Single substitutions in a nanobody designed against an Hpt domain-containing protein

The target, an Hpt domain-containing protein from Gammaproteobacteria: MSVIDQEHAISLLGGHEVIYKKILQKFIDSVDAGSYSFTANDVNGDFDAVARIIHSVKGVSENVGAMKVKELAVVLDQQAKDHLTNDIISGIDGYNAAMAEACNEIRQILSL

The starting design, a 112-residue nanobody (VHH): EVQLVESGGGLVQAGGSLRLSCVASGIMTDSTIMAWYRQPPGNERDWVATIEAGGTRYADSVKGRFTVSRDNAKNTLYLQMNSLEPEDTATYYCWDILEYIWGQGTLVTVSS

Predicted complex (target, then binder):
Amino acid sequence: MSVIDQEHAISLLGGHEVIYKKILQKFIDSVDAGSYSFTANDVNGDFDAVARIIHSVKGVSENVGAMKVKELAVVLDQQAKDHLTNDIISGIDGYNAAMAEACNEIRQILSL
Amino acid sequence: EVQLVESGGGLVQAGGSLRLSCVASGIMTDSTIMAWYRQPPGNERDWVATIEAGGTRYADSVKGRFTVSRDNAKNTLYLQMNSLEPEDTATYYCWDILEYIWGQGTLVTVSS
């Protein structure tokens, strides 16, 4: 099972592969900028910022085809809505690992 | 933080016209890639049209009847819908592709 479901993501764009590659590049640029990173200290200190990051990743992950990241983000998003800070913190390592795996495959797709 | 607000939906008879607007809270530039999608009642969201610096693209079902345009100075995306058919009945959404943001939608109902 591929880490990135390109066919699904491209179909959502009406088959426009050039735009899909731009979506992938923007995702990598955002990851490199730290836009989707948070720590346990962030959860405890600036919870609303973490909740916004998680919510954004839920949408972004489907658009790039990172379905494992999407599955984790859906769970984390519900935990954020329920203010389950300890559960979110416990999920950070799994989130980071899934994100790293997705980024590695996206970089290969883009020949980076 | 960035929001998209669609408007202009309503009830129209077959053969009629509507113009939808989508106002973005963020800055729209030539590098912004915007799209219209629609979700017919009880169905999945379907791609309708995309506008980017390189031009416009349309789904086959709407070519020649729909025109997407934008006014970057007003941060507004438009969809001109002509020769409407009952199968065009749907909730129409705008989408800022690279910012991964969807609007709340505006309902278009086309009666026979």
């Amino acid at each position: 099972m591929s880490v990135i479901d390109q066919e699904h993501a491209i179909s959502l764009l009406g088959g426009h592969e050039v735009i899909y590659k731009k979506i992938l590049q923007k995702f990598i640029d955002s990851v490199d900028a730290g836009s989707y990173s948070f720590t346990a200290n962030d959860v405890n200190g600036d919870f609303d910022a973490v909740a916004r990051i998680i919510h954004s990743v839920k949408g972004v992950s489907e658009n790039v085809g990172a379905m494992k990241v999407k599955e984790l983000a859906v769970v984390l998003d519900q935990q954020a809505k329920d203010h389950l800070t300890n559960d979110i913190i416990s999920g950070i390592d799994g989130y980071n690992a899934a994100m790293a795996e997705a980024c590695n495959e996206i970089r290969q797709i883009l020949s980076l | 933080e960035v929001q998209l607000v669609e408007s202009g939906g309503g009830l129209v008879q077959a053969g009629g016209s509507l113009r939808l607007s989508c106002v973005a809270s963020g800055i729209m530039t030539d590098s912004t890639i915007m799209a219209w999608y629609r979700q017919p009642p009880g169905n999945e969201r379907d791609w309708v049209a995309t506008i980017e610096a390189g031009g416009t693209r349309y789904a086959d079902s709407v070519k020649g009847r729909f025109t997407v345009s934008r006014d970057n100075a007003k941060n507004t995306l438009y969809l001109q819908m002509n020769s409407l058919e009952p199968e065009d009945t749907a909730t129409y959404y705008c989408w800022d592709i690279l910012e991964y943001i969807w609007g709340q939608g505006t309902l278009v109902t086309v009666s026979s």

The site comprised target residues L12, L13, I19, K22, I23, K26, G59, V60 and N63 in helices, and G14, G15 and H16 in a loop. Residues are numbered sequentially along each chain, not by an antibody scheme. All structures and binding outcomes described here were computed predictions, and none was measured.

In the starting design, the nanobody's CDR3 laid W95 against target L13 and N63, I97 against I19 and I23, L98 against K22 and I23, and Y100 against I23, V60 and N63. The backbone of L98 hydrogen-bonded to target K26, E99 formed a salt bridge with that lysine, and Y100 hydrogen-bonded to the target backbone at I23.

In CDR1, I33 rested on target I19. In CDR2, E52 touched I19 and paired with K22, while R57 lay against H16 and hydrogen-bonded to the G14 backbone. From the framework, Y37 contacted target L12 and hydrogen-bonded to its backbone, and W47 covered L13 and G14. Each round made one substitution in the running best, initially this design, and was compared with it.

Round 1 tested I97K in CDR3, which scored far below the starting design. The isoleucine had sat against target I19 and I23, whereas the lysine variant could not be placed reliably on the target. A positive charge was probably a poor match for these hydrocarbon side chains, which offer nothing to replace the water it would have to shed.

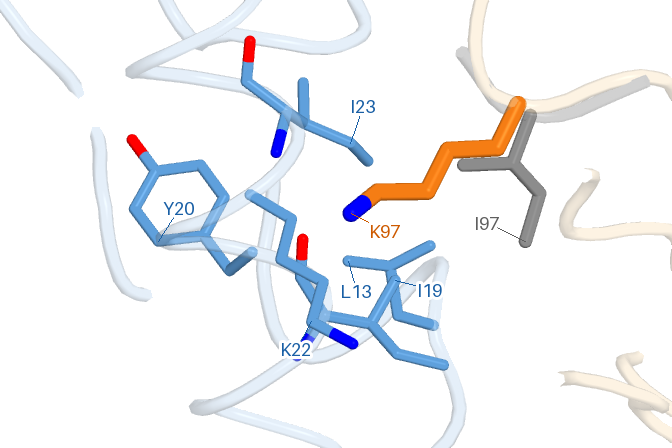
I97K, laid onto the earlier design's pose, with the old side chain in gray, the new one in orange and target residues L13, I19, Y20, K22 and I23 in blue. The close-ups each come from a single predicted structure, whose polar contacts are dashed; the text counts only contacts that most of the models share.

In round 2, E52I in CDR2 was greatly inferior by the score. The glutamate had touched target I19 and formed a salt bridge with K22, and without it no dependable binding arrangement emerged. Isoleucine could in principle suit I19 but cannot pair with a lysine, which suggested that the charge was the important feature.

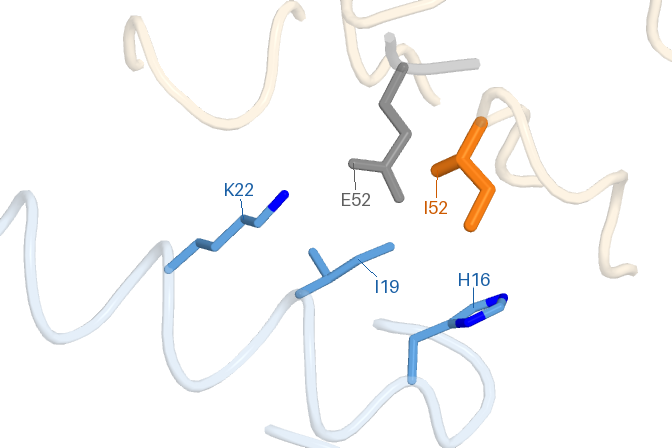
E52I beside target H16, I19 and K22.

The CDR1 substitution T32N, in round 3, scored about level with the starting design and was not kept. Neither threonine nor asparagine made a persistent contact with the target, so exchanging these small polar residues apparently mattered little.

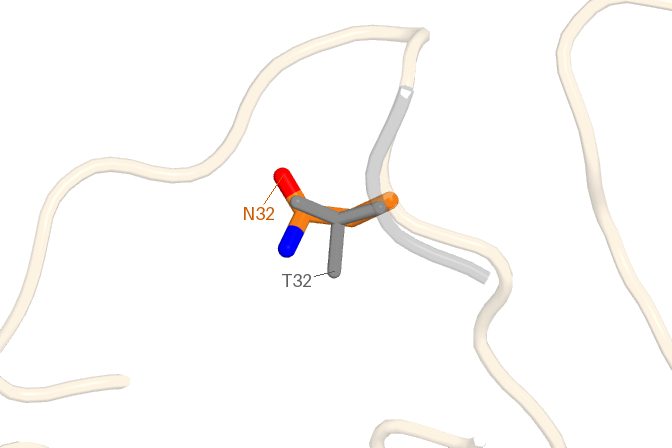
T32N, with no target residue near enough to be drawn.

Round 4 introduced T50G in CDR2, and the variant scored below the starting design. The threonine had only grazed target I19, and glycine made no lasting contact. Two other contacts also disappeared, those of nanobody W95 with target L13 and of I97 with I19. The threonine may therefore have supported the surrounding binding surface in a way that flexible glycine, with no side chain, could not.

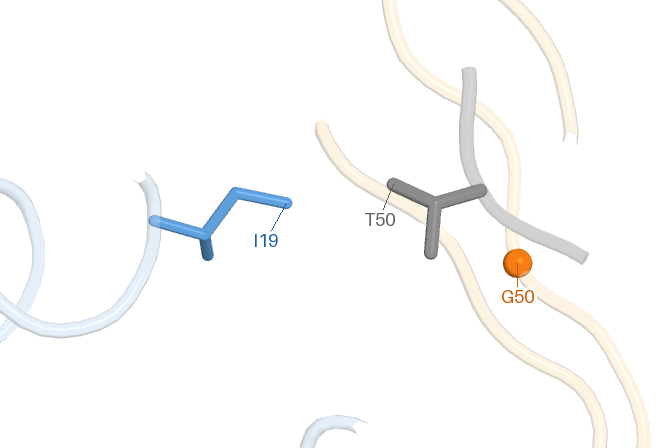
T50G beside target I19.

In round 5, I97V was superior by the score and became the running best. Valine kept the contact with target I23 but no longer reached I19, and nanobody Y37 lost its side-chain packing with target L12. These losses did not explain the gain. One possibility was that valine, still nonpolar and branched but one carbon smaller, fitted the space more comfortably.

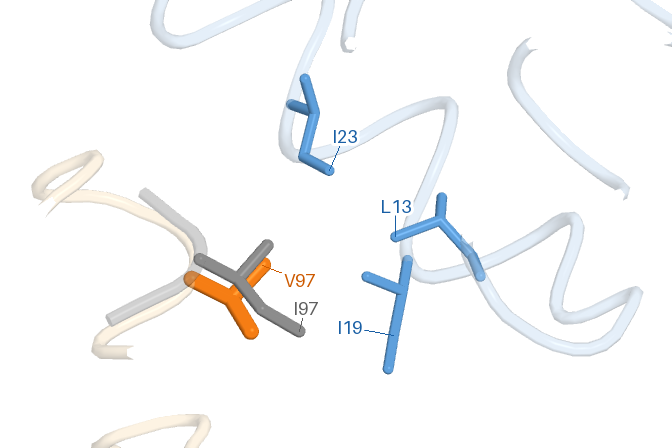
I97V among target L13, I19 and I23.

Round 6 added Y100N in CDR3, which scored far above the running best and replaced it, so that V97 and N100 were both carried forward. Tyrosine had lain against target I23 and V60 and hydrogen-bonded to the I23 backbone. Asparagine gave up I23, retained V60 and formed a hydrogen bond with target N63.

An amide can both donate and accept hydrogen bonds, making it a natural partner for another asparagine, and its smaller bulk may also have helped. The gain came even though nanobody E52 lost contact with target I19 and the L98 backbone lost its hydrogen bond to K26.

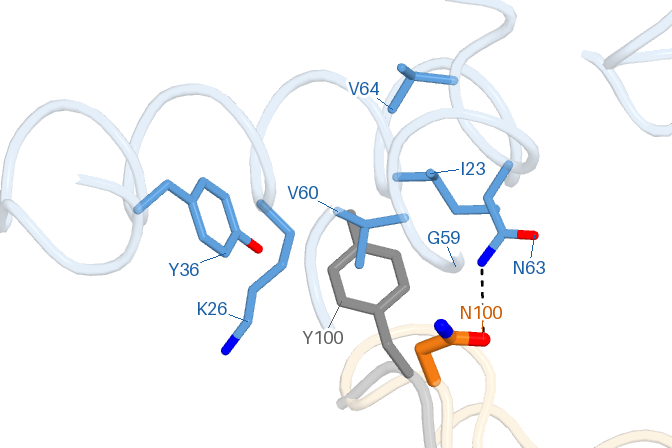
Y100N among target I23, K26, Y36, G59, V60, N63 and V64.

R57Y in CDR2, tested in round 7, was inferior by the score. By this stage the arginine's only steady contact was with target H16. Tyrosine preserved it, and nanobody W47 gained a contact with H16 as well. The contacts thus gave no reason for the decline, although arginine's charge or its long, flat-ended side chain may have suited this loop better.

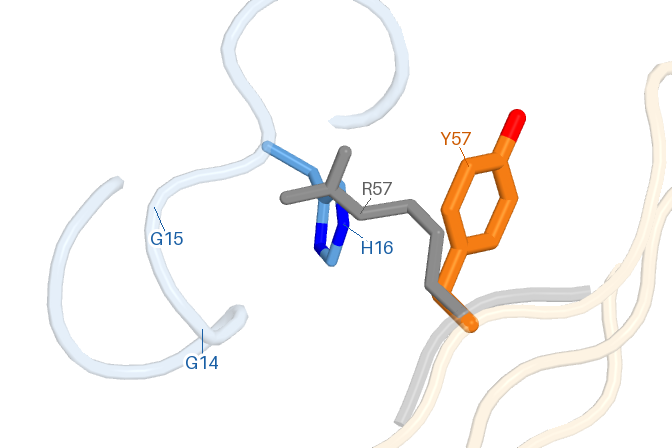
R57Y beside target G14, G15 and H16.

In round 8, I33Y in CDR1 scored far below the running best. Like isoleucine, tyrosine rested on target I19, but it also reached K22 and hydrogen-bonded to it. Meanwhile the salt bridge between nanobody E52 and K22 was lost. The larger residue appeared to compete for the lysine, trading a charge pair for a neutral hydrogen bond.

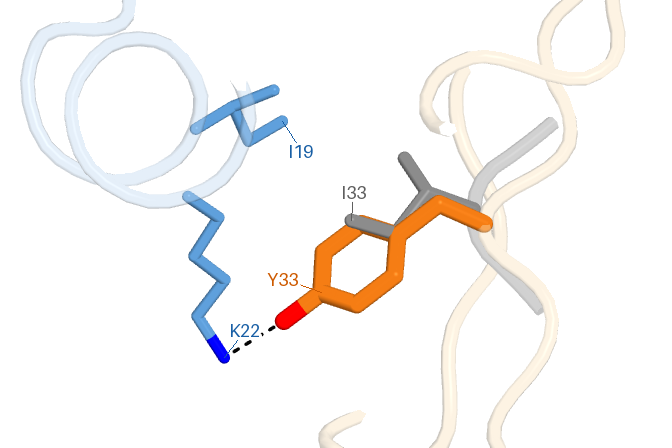
I33Y beside target I19 and K22.

Round 9 tested L98F in CDR3, and the result was much inferior by the score. Leucine had lain against target K22 and I23, whereas phenylalanine contacted I23, K26, F27 and V60, and the nanobody shifted on the target. Its W47 moved from target L13 and G14 to H16, T50 settled against I19, and R57 gained a hydrogen bond to H16. The salt bridge from E99 to target K26 was lost. The ring seemed to win its new contacts by displacing a more favorable arrangement.

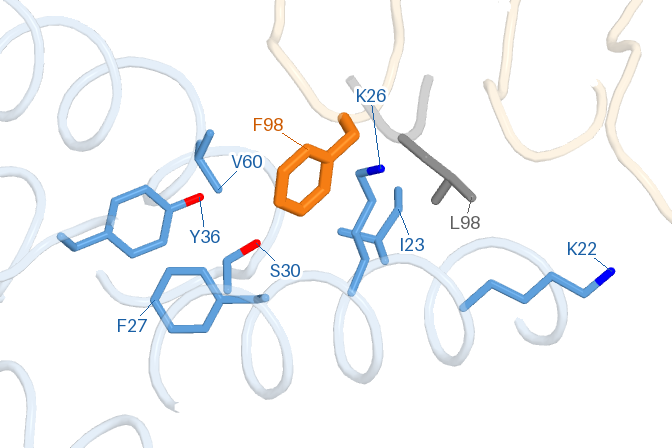
L98F among target K22, I23, K26, F27, S30, Y36 and V60.

With R57L in round 10, the design scored far below the running best. Leucine lay against target H16 just as arginine had, so the contacts did not account for the drop. Nonpolar contact with the histidine was apparently not enough, and leucine lacks both the charge and the flat end group of arginine.

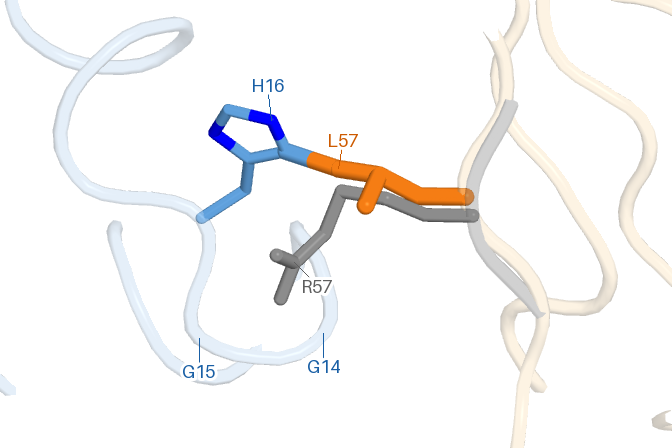
R57L beside target G14, G15 and H16.

In round 11, R57F scored below the running best, again with the contact to target H16 preserved. Phenylalanine, like tyrosine, cost less than leucine. A flat ring may have partly imitated the way arginine's guanidinium group can lie against a histidine, although the contacts alone did not distinguish these variants.

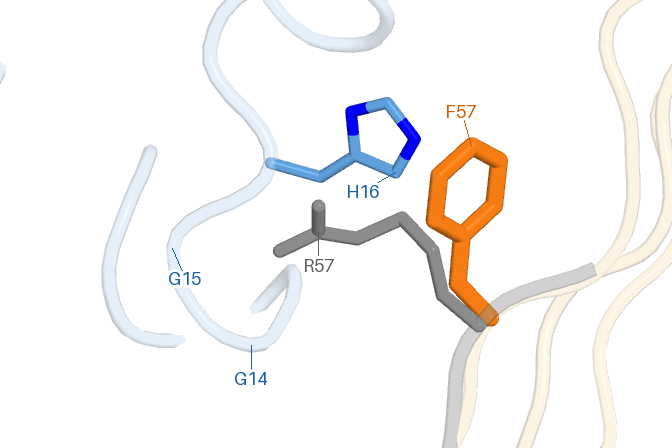
R57F beside target G14, G15 and H16.

I33L, the substitution in round 12, proved inferior by the score. Leucine maintained the contact with target I19, and nanobody T50 also came to rest against I19. The two isomers differ in where they branch, so the decline may have reflected a preference for isoleucine's shape that the contacts did not reveal.

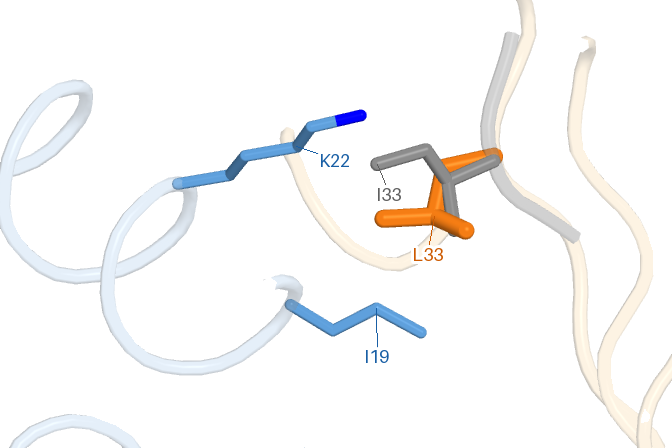
I33L beside target I19 and K22.

Round 13 tested R57Q, which scored far below the running best. Glutamine kept the contact with target H16 and added a hydrogen bond to it, but nanobody I33 lost its contact with target I19. The new bond evidently did not make up for removing arginine. Every replacement tried here was uncharged and the large flat ones cost least, consistent with roles for both charge and shape.

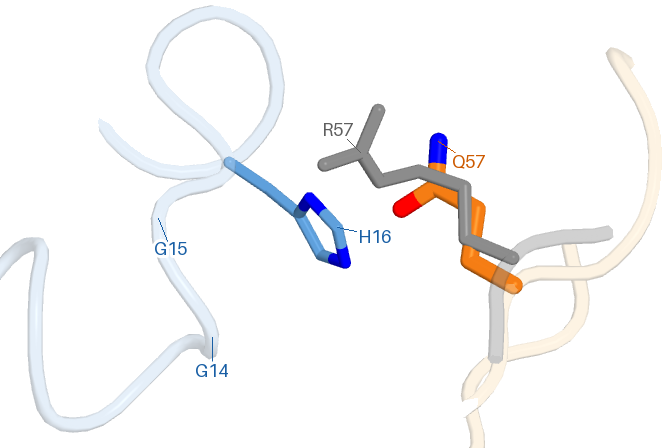
R57Q beside target G14, G15 and H16.

In round 14, N100S was far inferior by the score. Serine still hydrogen-bonded to target N63 but lost the contact that asparagine had made with V60. Tyrosine had touched V60 without bonding to N63, so asparagine's advantage over both plausibly lay in doing the two things at once.

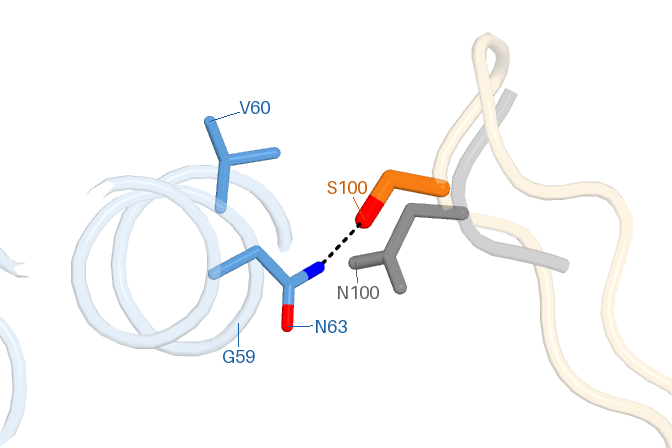
N100S beside target G59, V60 and N63.

V97D in round 15 scored far below the running best. Valine had rested on target I23, and the aspartate variant yielded no trustworthy model of the complex. Aspartate is close to valine in size, so its charge was the likelier problem. Together with I97K, this suggested that the nonpolar patch disfavored a charge of either sign.

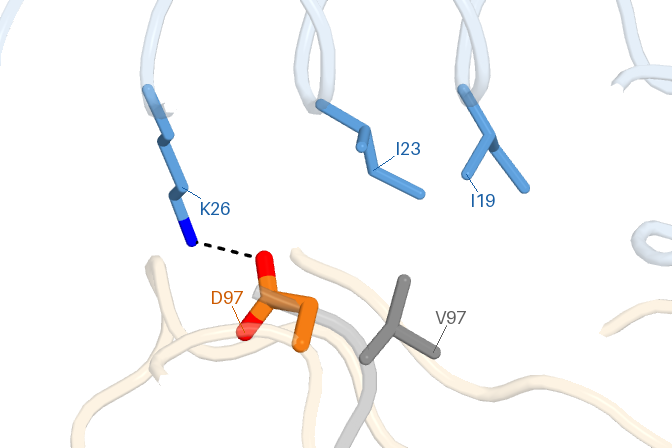
V97D among target I19, I23 and K26.

Round 16 introduced L98Q, and the variant was greatly inferior by the score. Leucine had contacted target K22 and I23, but with glutamine the nanobody's placement became uncertain. A polar amide was probably ill suited to the isoleucine and the hydrocarbon stem of the lysine. Given the result with phenylalanine, this position appeared to need both nonpolar character and moderate size.

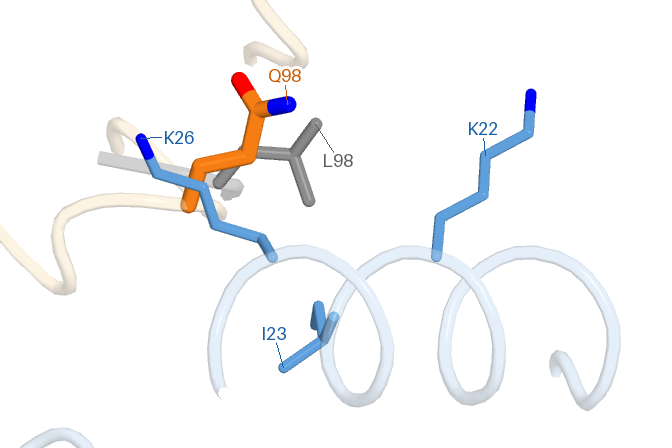
L98Q among target K22, I23 and K26.

In round 17, T50L scored below the running best. Leucine made firm contact with target I19, which threonine had only brushed, and the contacts did not explain why this was unfavorable. Since glycine had also fared worse, threonine's intermediate size or its hydroxyl group may have best supported this part of the nanobody.

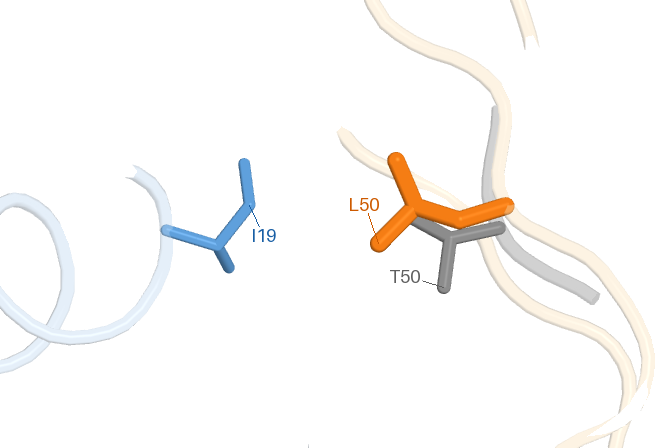
T50L beside target I19.

N100R, tested in round 18, scored far below the running best. Asparagine had contacted target V60 and hydrogen-bonded to N63, whereas the arginine variant found no reliable position on the target. Its long side chain may have been hard to accommodate, and its positive charge may have been unwelcome near target K26.

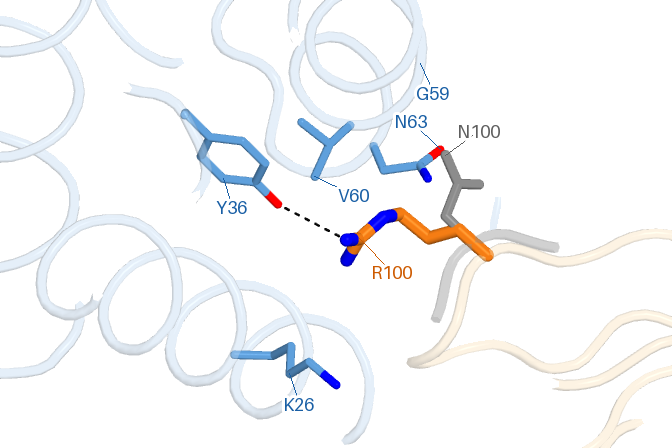
N100R among target K26, Y36, G59, V60 and N63.

The best design overall was the one from round 6, carrying I97V and Y100N. It scored far above the starting design, and its interface was predicted with confidence.

Its sequence: EVQLVESGGGLVQAGGSLRLSCVASGIMTDSTIMAWYRQPPGNERDWVATIEAGGTRYADSVKGRFTVSRDNAKNTLYLQMNSLEPEDTATYYCWDVLENIWGQGTLVTVSS

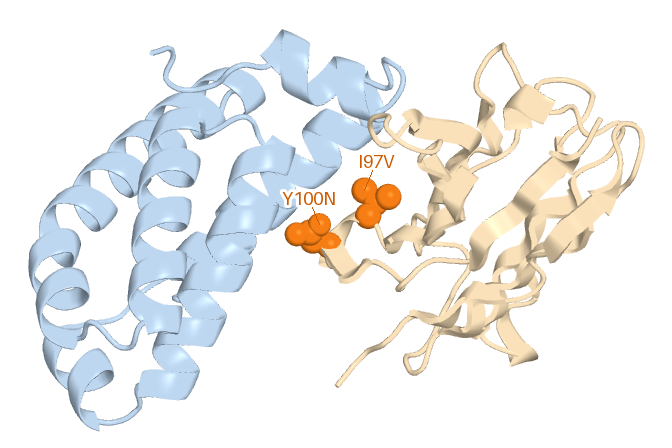
The whole final complex, with the target in pale blue, the nanobody in pale orange and the side chains changed by I97V and Y100N as orange spheres.

Taken together, the predictions favored modestly sized nonpolar side chains against target I19 and I23, with isoleucine at nanobody position 33, valine at 97 and leucine at 98. At position 100 they favored asparagine, compact yet able to reach both target V60 and N63. Around this center they favored E52 paired with target K22, arginine at 57 against target H16, and threonine at 50. Nanobody E99 paired with target K26, and Y37, W47 and W95 together contacted target L12, L13, G14 and N63, but these positions were never varied, so their requirements remained untested.

The predictions disfavored a charge at nanobody position 97, a polar amide at 98, a much shorter or longer side chain at 100, and removal of the charge at 52 or 57. They also disfavored aromatic rings at 33 and 98, each of which came with the loss of a salt bridge to a target lysine. Additional contacts were not in themselves a guide to better predicted binding, and both retained substitutions made a CDR3 side chain smaller.